Side-chain substitutions in an antibody Fv directed at a DUF6892 domain-containing protein

The target was a DUF6892 domain-containing protein: MFRDFNFKLLVIDKLMYQDKVIQPRFRIADVLHAKGATGDLWKYLYEQDLLYTVLEEARQYFTDLEITPDQLAAVDELTTDGGLEIYHQCSPFWDGEDDLFDVTSLDDLALLPNLRVIHGGDEAMMAAPGAEDILKARGIAVG

The starting Fv, numbered sequentially along its heavy (H:) and light (L:) chains, was: VH: QVQLVQSGAEVKKPGASVKVSCKAFGYTDTSLRLHWVRQAPGQGLEWVGWIRPKTGATNYAQKFQGRVTMTRDTSISTAYMELSRLRSDDTAVYYCARRDDEVPGAKIWGQGTMVTVSS VL: DIQMTQSPSSVSASVGDRVTIACRASESIKYFLNWYQQRPGKAPQLLIYAASNLLSGVPSRFSGSGSGTDFTLTINSLQPEDFATYYCQQRYRLRWTFGGGTKLEIK

Modelled complex:
């Protein structure tokens, strides 16, 4: 369905964490606690060399998550920002400064017939060549 | 280990432009954003914007939109901030800053560039 | 943009004192709060990241706490080199915002 994992994450952020349409929400902290993390999550991840990676538990979960056509049609806006909940569910201490979550293809725009606006100054969505022109041609405002 | 070295102090008249450089020595991860922060004399820290050297993409604080332009030349590991239509209240030390590879936070700062705007 | 309110704006204290500096965000920033120390004429230096993690080389008398909107920096047993200005900074958004600063002066 989705061709770009990082594009899918933006859609999931809207549907699961902002609008709460997809339930129950995924909580990486619960998964890590089940694996023995106690209290200080930063220390747990630091000791595992996992601070700046997509955690495999989150990768698996979000890769496998099914999103219905009706749910996709409900997406009328997306937000790009280093502080998105979805990013912290994938990499709890990711700081927004590198390219870990860059979107490199906009082919998945075809899945979002009602998308009208993309918020934020983060380049994650706009890393694909020609992104500004593609979005303009589809009537999507970028703010 | 990365060092950021900025261009020297500038004295400008109101209405002029200034272009400050920030050269990186050591490691040059062009995917990491470089931030510009200024500090007027006796005042706090004020974010100006960021540039991503890999792509040239920028984001500016609303206050500076239309007056600031950030650019880079990756062949010499140097970023630039140009501020136009200068006013006396643009008098400040201008810093470039970024993360190192290990910790989330601006660990690496340039030494600062004093820009003085006076008639 | 997220506003950061820092208090007090200044404090006078003696060597050996404990000082607490507060920082409040206008909306939740979770744990994405940094603290910087700035000495006169110098660039800011990172002390604490992710609300509570000391940068390597920062003395253990410094500590940070809080999450959501309310954060504190505590300095136990002040030393002469601690008299500086301290800033909090949110990085929950890539559009950074700083607190107004707290100047720590020797009494």
């Amino acid at each position: 369905m989705f061709r770009d994992f990082n594009f899918k994450l933006l859609v999931i952020d809207k549907l699961m964490y902002q609008d709460k349409v997809i339930q129950p929400r995924f909580r990486i902290a619960d998964v890590l606690h089940a694996k023995g993390a106690t209290g200080d999550l930063w220390k747990y991840l630091y000791e595992q060399d996992l601070l700046y990676t997509v955690l495999e538990e989150a990768r698996q979960y979000f890769t496998d998550l099914e999103i219905t056509p009706d749910q996709l049609a409900a997406v009328d806006e997306l937000t790009t920002d280093g502080g998105l909940e979805i990013y912290h569910q994938c990499s709890p201490f990711w700081d927004g400064e590198d390219d870990l979550f860059d979107v490199t293809s906009l082919d998945d725009l075809a899945l979002l017939p009602n998308l009208r606006v993309i918020h934020g100054g983060d380049e994650a969505m706009m890393a694909a060549p020609g992104a500004e022109d593609i979005l303009k041609a589809r009537g999507i405002a970028v703010g | 280990q990365v060092q950021l070295v900025q261009s020297g102090a500038e004295v400008k008249k109101p209405g002029a432009s200034v272009k400050v450089s920030c050269k990186a020595f050591g490691y040059t991860d062009t995917s990491l954003r470089l931030h510009w922060v200024r500090q007027a004399p006796g005042q706090g820290l004020e974010w100006v914007g960021w540039i991503r050297p890999k792509t040239g993409a920028t984001n500016y604080a609303q206050k500076f939109q239309g007056r600031v332009t950030m650019t880079r030349d990756t062949s010499i590991s140097t970023a630039y901030m140009e501020l136009s239509r200068l006013r006396s209240d643009d008098t400040a030390v201008y810093y470039c800053a970024r993360r190192d590879d290990e910790v989330p936070g601006a660990k690496i700062w340039g030494q600062g560039t004093m820009v003085t705007v006076s008639s | 943009d997220i506003q950061m309110t820092q208090s007090p704006s200044s404090v006078s204290a003696s060597v050996g004192d404990r000082v607490t500096i507060a920082c409040r965000a206008s909306e939740s920033i979770k744990y994405f709060l940094n603290w910087y120390q700035q000495r006169p004429g110098k660039a800011p230096q990172l002390l604490i990241y992710a609300a509570s993690n000391l940068l390597s080389g920062v003395p253990s008398r410094f500590s940070g706490s809080g999450s959501g909107t309310d954060f504190t920096l505590t300095i136990n047993s002040l030393q002469p080199e601690d008299f500086a200005t301290y800033y909090c900074q949110q990085r929950y958004r890539l559009r950074w915002t700083f607190g107004g600063g707290t100047k720590l002066e020797i009494k």

All structures and effects on binding described here were computed predictions, and none was measured in a laboratory.

Candidate 1. H:R99H replaced a CDR-H3 arginine that lay against target Y52 and formed salt bridges with D95 and D98 (target residues carry no prefix). Introducing it was predicted to lower binding, so the starting design remained the parent. Histidine hydrogen-bonded to D95 and touched E97, but was perhaps too short and rigid to replace arginine.

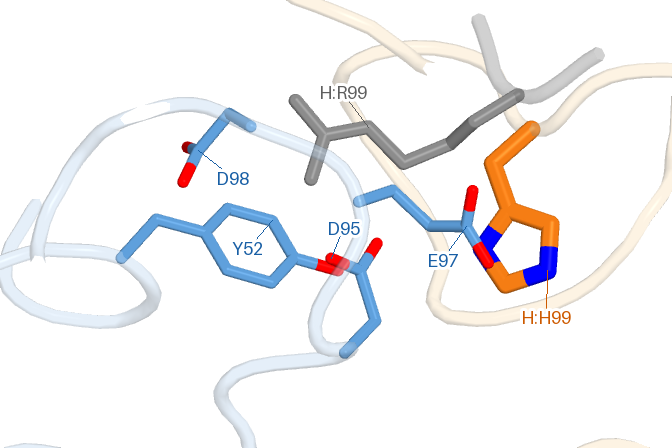
H:R99H beside Y52, D95, E97 and D98, with the old side chain gray, the new one orange and target residues blue. Each close-up shows one of several predicted models, with close polar atoms joined by dashes; a bond that most other predictions lack is treated as absent in the text.

Candidate 2. H:E102V changed a CDR-H3 glutamate whose backbone hydrogen-bonded to Y52. The binder with valine was predicted to outbind the parent and took its place. The backbone bond survived, although a few contacts elsewhere lapsed. Removing a negative charge probably eased repulsion from this acidic target.

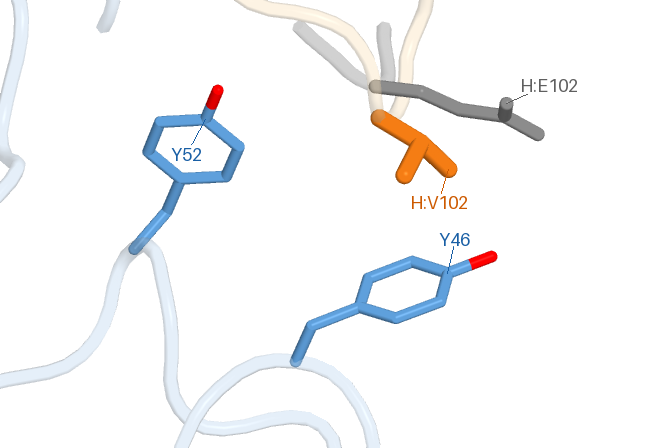
H:E102V beside target Y46 and Y52.

Candidate 3. L:Y92F removed the hydroxyl from a CDR-L3 tyrosine resting on H88. Predicted affinity was essentially unchanged, and the parent stayed. Phenylalanine still met H88 and made a backbone hydrogen bond with G83, suggesting that the hydroxyl was dispensable.

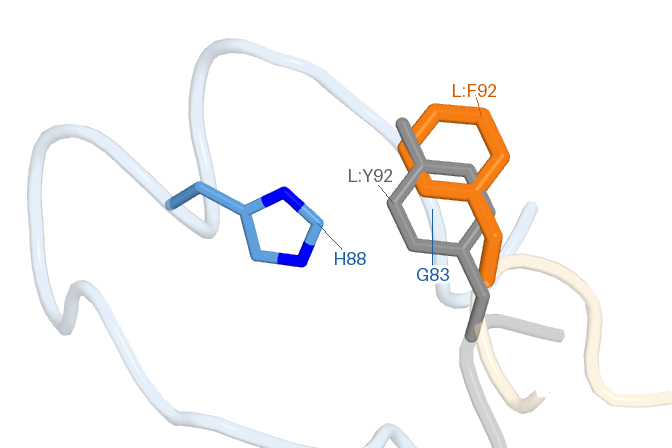
L:Y92F beside target G83 and H88.

Candidate 4. H:V102E restored the glutamate at Y52, while L:K30R and L:R93K altered residues salt-bridged to E85 and D81, respectively. The computed verdict was impaired binding, and the set was dropped. H:E102 kept the backbone bond and touched Y46, L:R30 still paired with E85, and L:K93 touched D81 without a salt bridge. Either that loss or the restored negative charge could have been responsible.

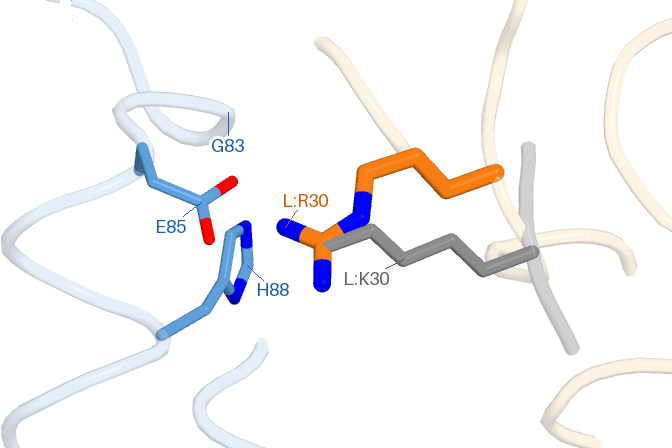
L:K30R beside target G83, E85 and H88.

Candidate 5. H:L32M, H:R33Y and L:Y92T came together. In the parent, H:L32 lay against E97 and D98, H:R33 hydrogen-bonded to the backbone of G96 and E97, and L:Y92 met H88. The modelled variant looked like a far worse binder and was discarded. It could not be placed reliably on the target, so its contacts were unknown. One possibility was that a ring at H:33 fitted poorly against the target loop.

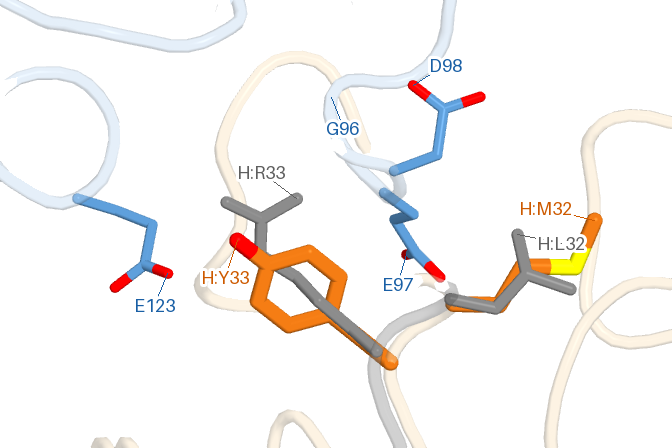
H:R33Y and H:L32M beside target G96, E97, D98 and E123.

Candidate 6. H:S31R, L:F32W and L:Y92R changed a serine touching D99, a phenylalanine touching H88 and F93, and the tyrosine on H88. In silico, the set left affinity about the same, and it was not kept. H:R31 formed a salt bridge with D99, L:W32 additionally reached P92, and L:R92 left H88 and hydrogen-bonded to G83. The loss of hydrogen bonds from L:K30 to H88 and from L:W96 to E97 may have offset these gains.

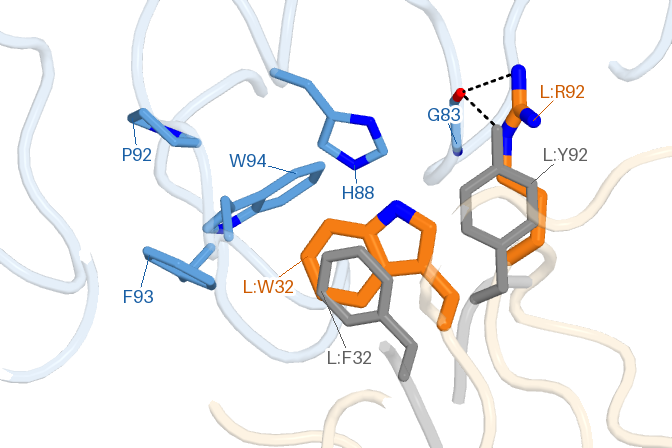
L:F32W and L:Y92R beside target G83, H88, P92 and F93.

Candidate 7. H:R33N, H:K54Q and H:R99E replaced basic residues whose partners included G96, D99 and D95, respectively. Introducing them was predicted to lower binding sharply, and the parent stood. No dependable bound structure emerged. Stripping positive charge while adding a carboxylate beside an acidic loop was a plausible cause, though no single substitution could be blamed.

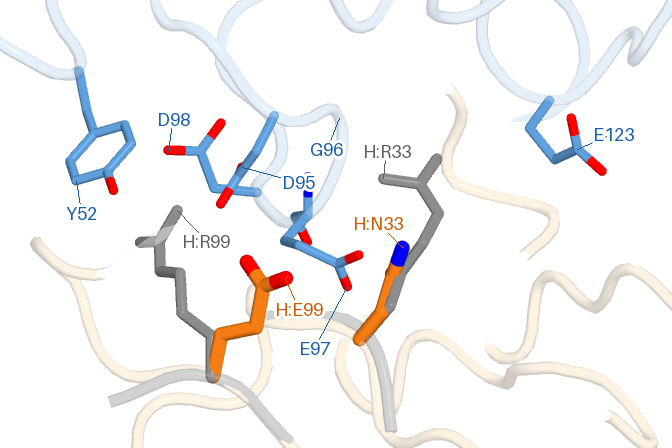
H:R99E and H:R33N, superimposed on the parent's pose, beside target D95, G96, E97 and D98.

Candidate 8. H:S31T, H:R33K and L:Y92F were conservative changes to residues contacting D99, the G96–E97 backbone and H88, respectively. This binder outperformed the parent in the prediction, and all three were carried forward. The old contacts persisted, while L:F92 engaged G83, H:R52 bonded to the E97 backbone, H:P104 met D95 and L:L94 met D122. The fit seemed closer, but this candidate alone could not apportion the credit.

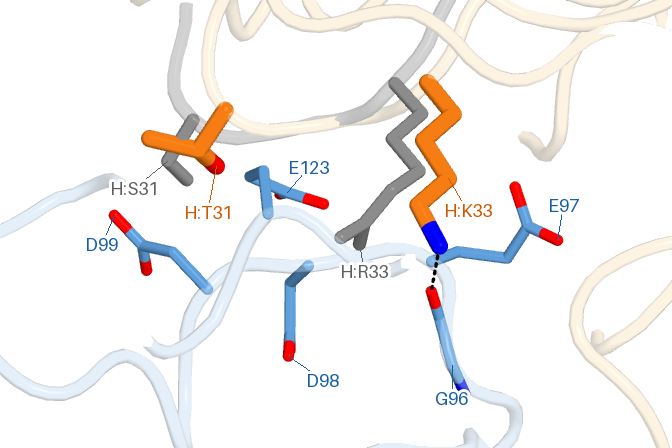
H:R33K and H:S31T beside target G96, E97, D99 and E123.

Candidate 9. H:R99L removed the arginine that now touched Y52 and E97 and paired with D95. Computed affinity was about the same, and arginine was retained. Leucine touched only E97, and H:K54 lost its salt bridge to D99, but new contacts formed elsewhere with L51, P92 and F93. Charge at H:99 thus appeared replaceable, perhaps because aliphatic bulk and shifted packing compensated.

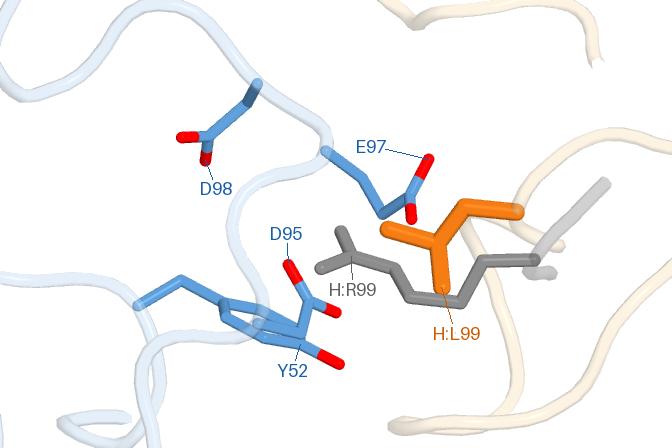
H:R99L beside target Y52, D95, E97 and D98.

Candidate 10. L:Y31N shortened a CDR-L1 tyrosine that hydrogen-bonded to the P92 backbone and leaned on F93. The predicted verdict was no appreciable change, and the parent stayed. Asparagine only grazed F93, which implied that the tyrosine's contacts contributed little.

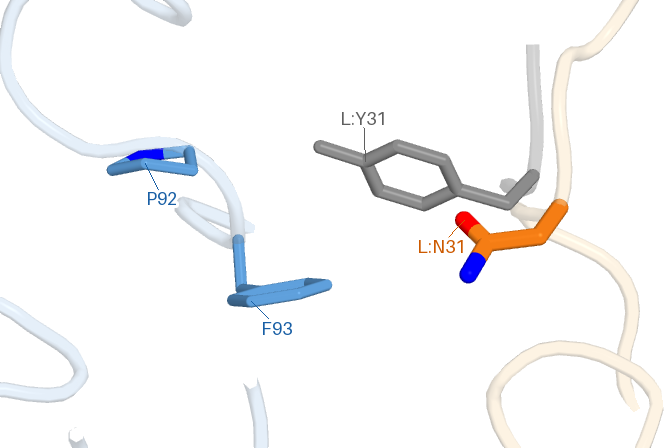
L:Y31N beside target P92 and F93.

Candidate 11. H:T31H, H:K33Y and L:K30R altered the threonine on D99, the lysine on the G96–E97 backbone and the lysine bonded to E85 and H88. The variant looked far weaker than the parent in the prediction and was set aside. Its position on the target was too uncertain to assign contacts. It shared tyrosine at H:33 with candidate 5, casting suspicion on that residue without isolating it.

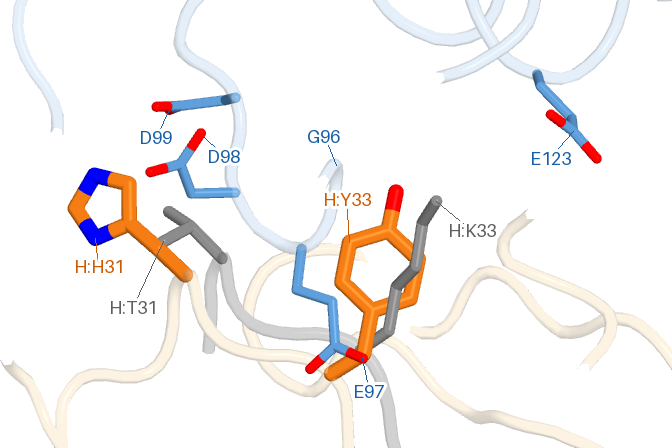
H:K33Y and H:T31H beside target G96, E97, D99 and E123.

Candidate 12. H:K33R alone reverted the lysine that hydrogen-bonded to G96 and E97. In silico, it lowered affinity, so lysine stayed. Arginine kept both bonds and added a salt bridge with E123, but H:R52 and H:R99 lost contacts with E97, and L:K30 lost its bond to H88. The slimmer lysine probably let its neighbours settle better, and may have contributed to the gain in candidate 8.

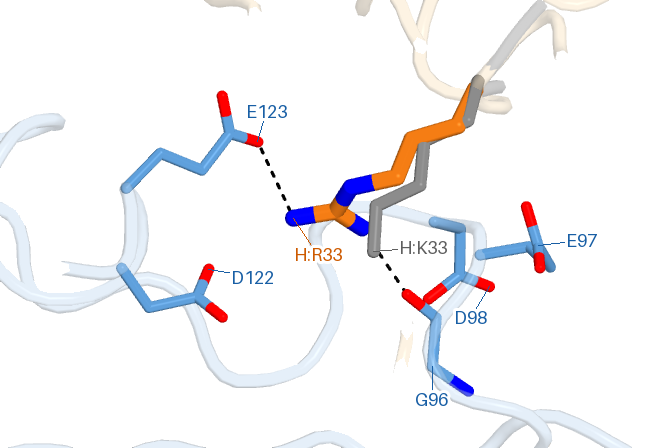
H:K33R beside target G96, E97, D122 and E123.

Candidate 13. H:R99S, L:K30R and L:R93K changed the salt-bridge partners of D95, E85 and D81, respectively. Introducing them was predicted to weaken binding greatly, and none was kept. Both light-chain salt bridges survived, whereas serine scarcely reached D95 and E97. Lost bulk at H:99 was a likely cause, although the same light-chain pair had also accompanied the decline in candidate 4.

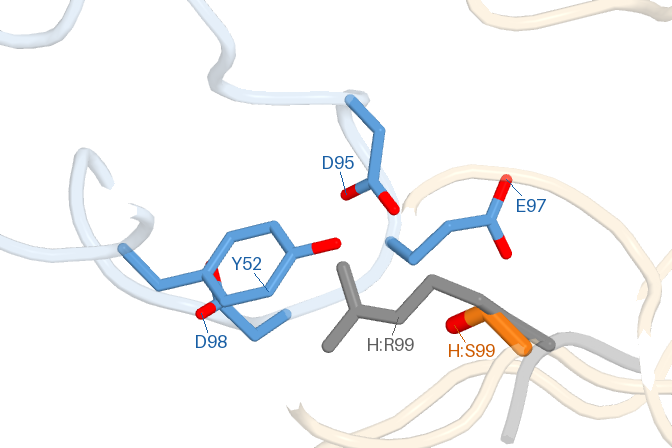
H:R99S beside target Y52, D95, E97 and D98.

Candidate 14. L:R91I replaced a CDR-L3 arginine salt-bridged to D95 and E97. The binder with isoleucine was predicted to outbind the parent and was adopted. Isoleucine merely brushed D95, and H:R99 lost its packing against that residue, so the contacts did not explain the gain. Burying a second arginine near D95 may have cost more than its salt bridges repaid.

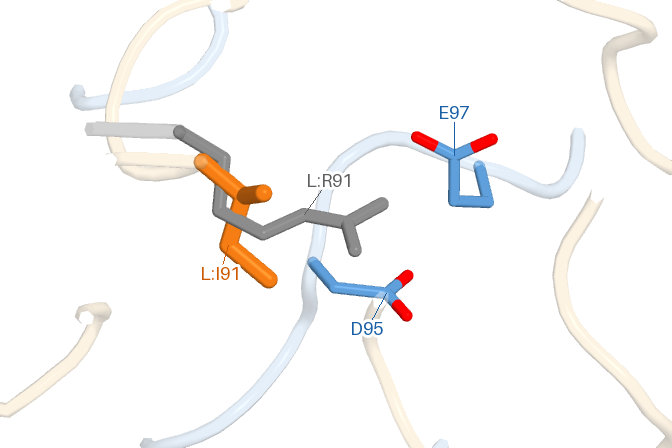
L:R91I beside target D95 and E97.

Candidate 14 was the best design overall, carrying H:S31T, H:R33K, H:E102V, L:R91I and L:Y92F. It was predicted to bind far better than the starting Fv, and its interface was modelled with confidence.

Its sequence was: VH: QVQLVQSGAEVKKPGASVKVSCKAFGYTDTTLKLHWVRQAPGQGLEWVGWIRPKTGATNYAQKFQGRVTMTRDTSISTAYMELSRLRSDDTAVYYCARRDDVVPGAKIWGQGTMVTVSS VL: DIQMTQSPSSVSASVGDRVTIACRASESIKYFLNWYQQRPGKAPQLLIYAASNLLSGVPSRFSGSGSGTDFTLTINSLQPEDFATYYCQQIFRLRWTFGGGTKLEIK

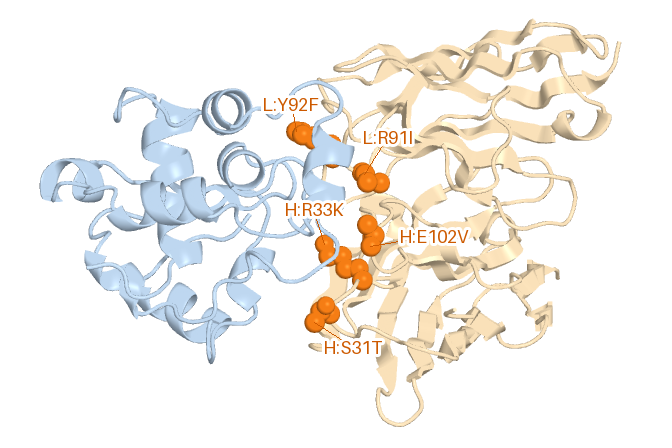
The final complex, with the target pale blue, the binder pale orange and side chains that differ from the start as orange spheres.

Taken together, the predictions favored a binder that met the acidic D95–D99 loop with well-fitted, often basic side chains. Lysine was preferred to arginine at H:33, where it finally held the G96–E97 backbone and paired with E123, alongside H:R52 and H:K54 on the same loop. Arginine or leucine served at H:99, valine surpassed glutamate at H:102, and isoleucine surpassed arginine at L:91. On the neighbouring patch, the best design kept L:K30 on E85, L:R93 on D81 and aromatic rings at L:32 and L:92 against H88.

The predictions disfavored histidine at H:99, as well as combinations placing tyrosine or asparagine at H:33, or serine or glutamate at H:99. They also argued against simply accumulating salt bridges, since at both H:33 and L:91 the arginine that offered extra ones gave the weaker predicted binder.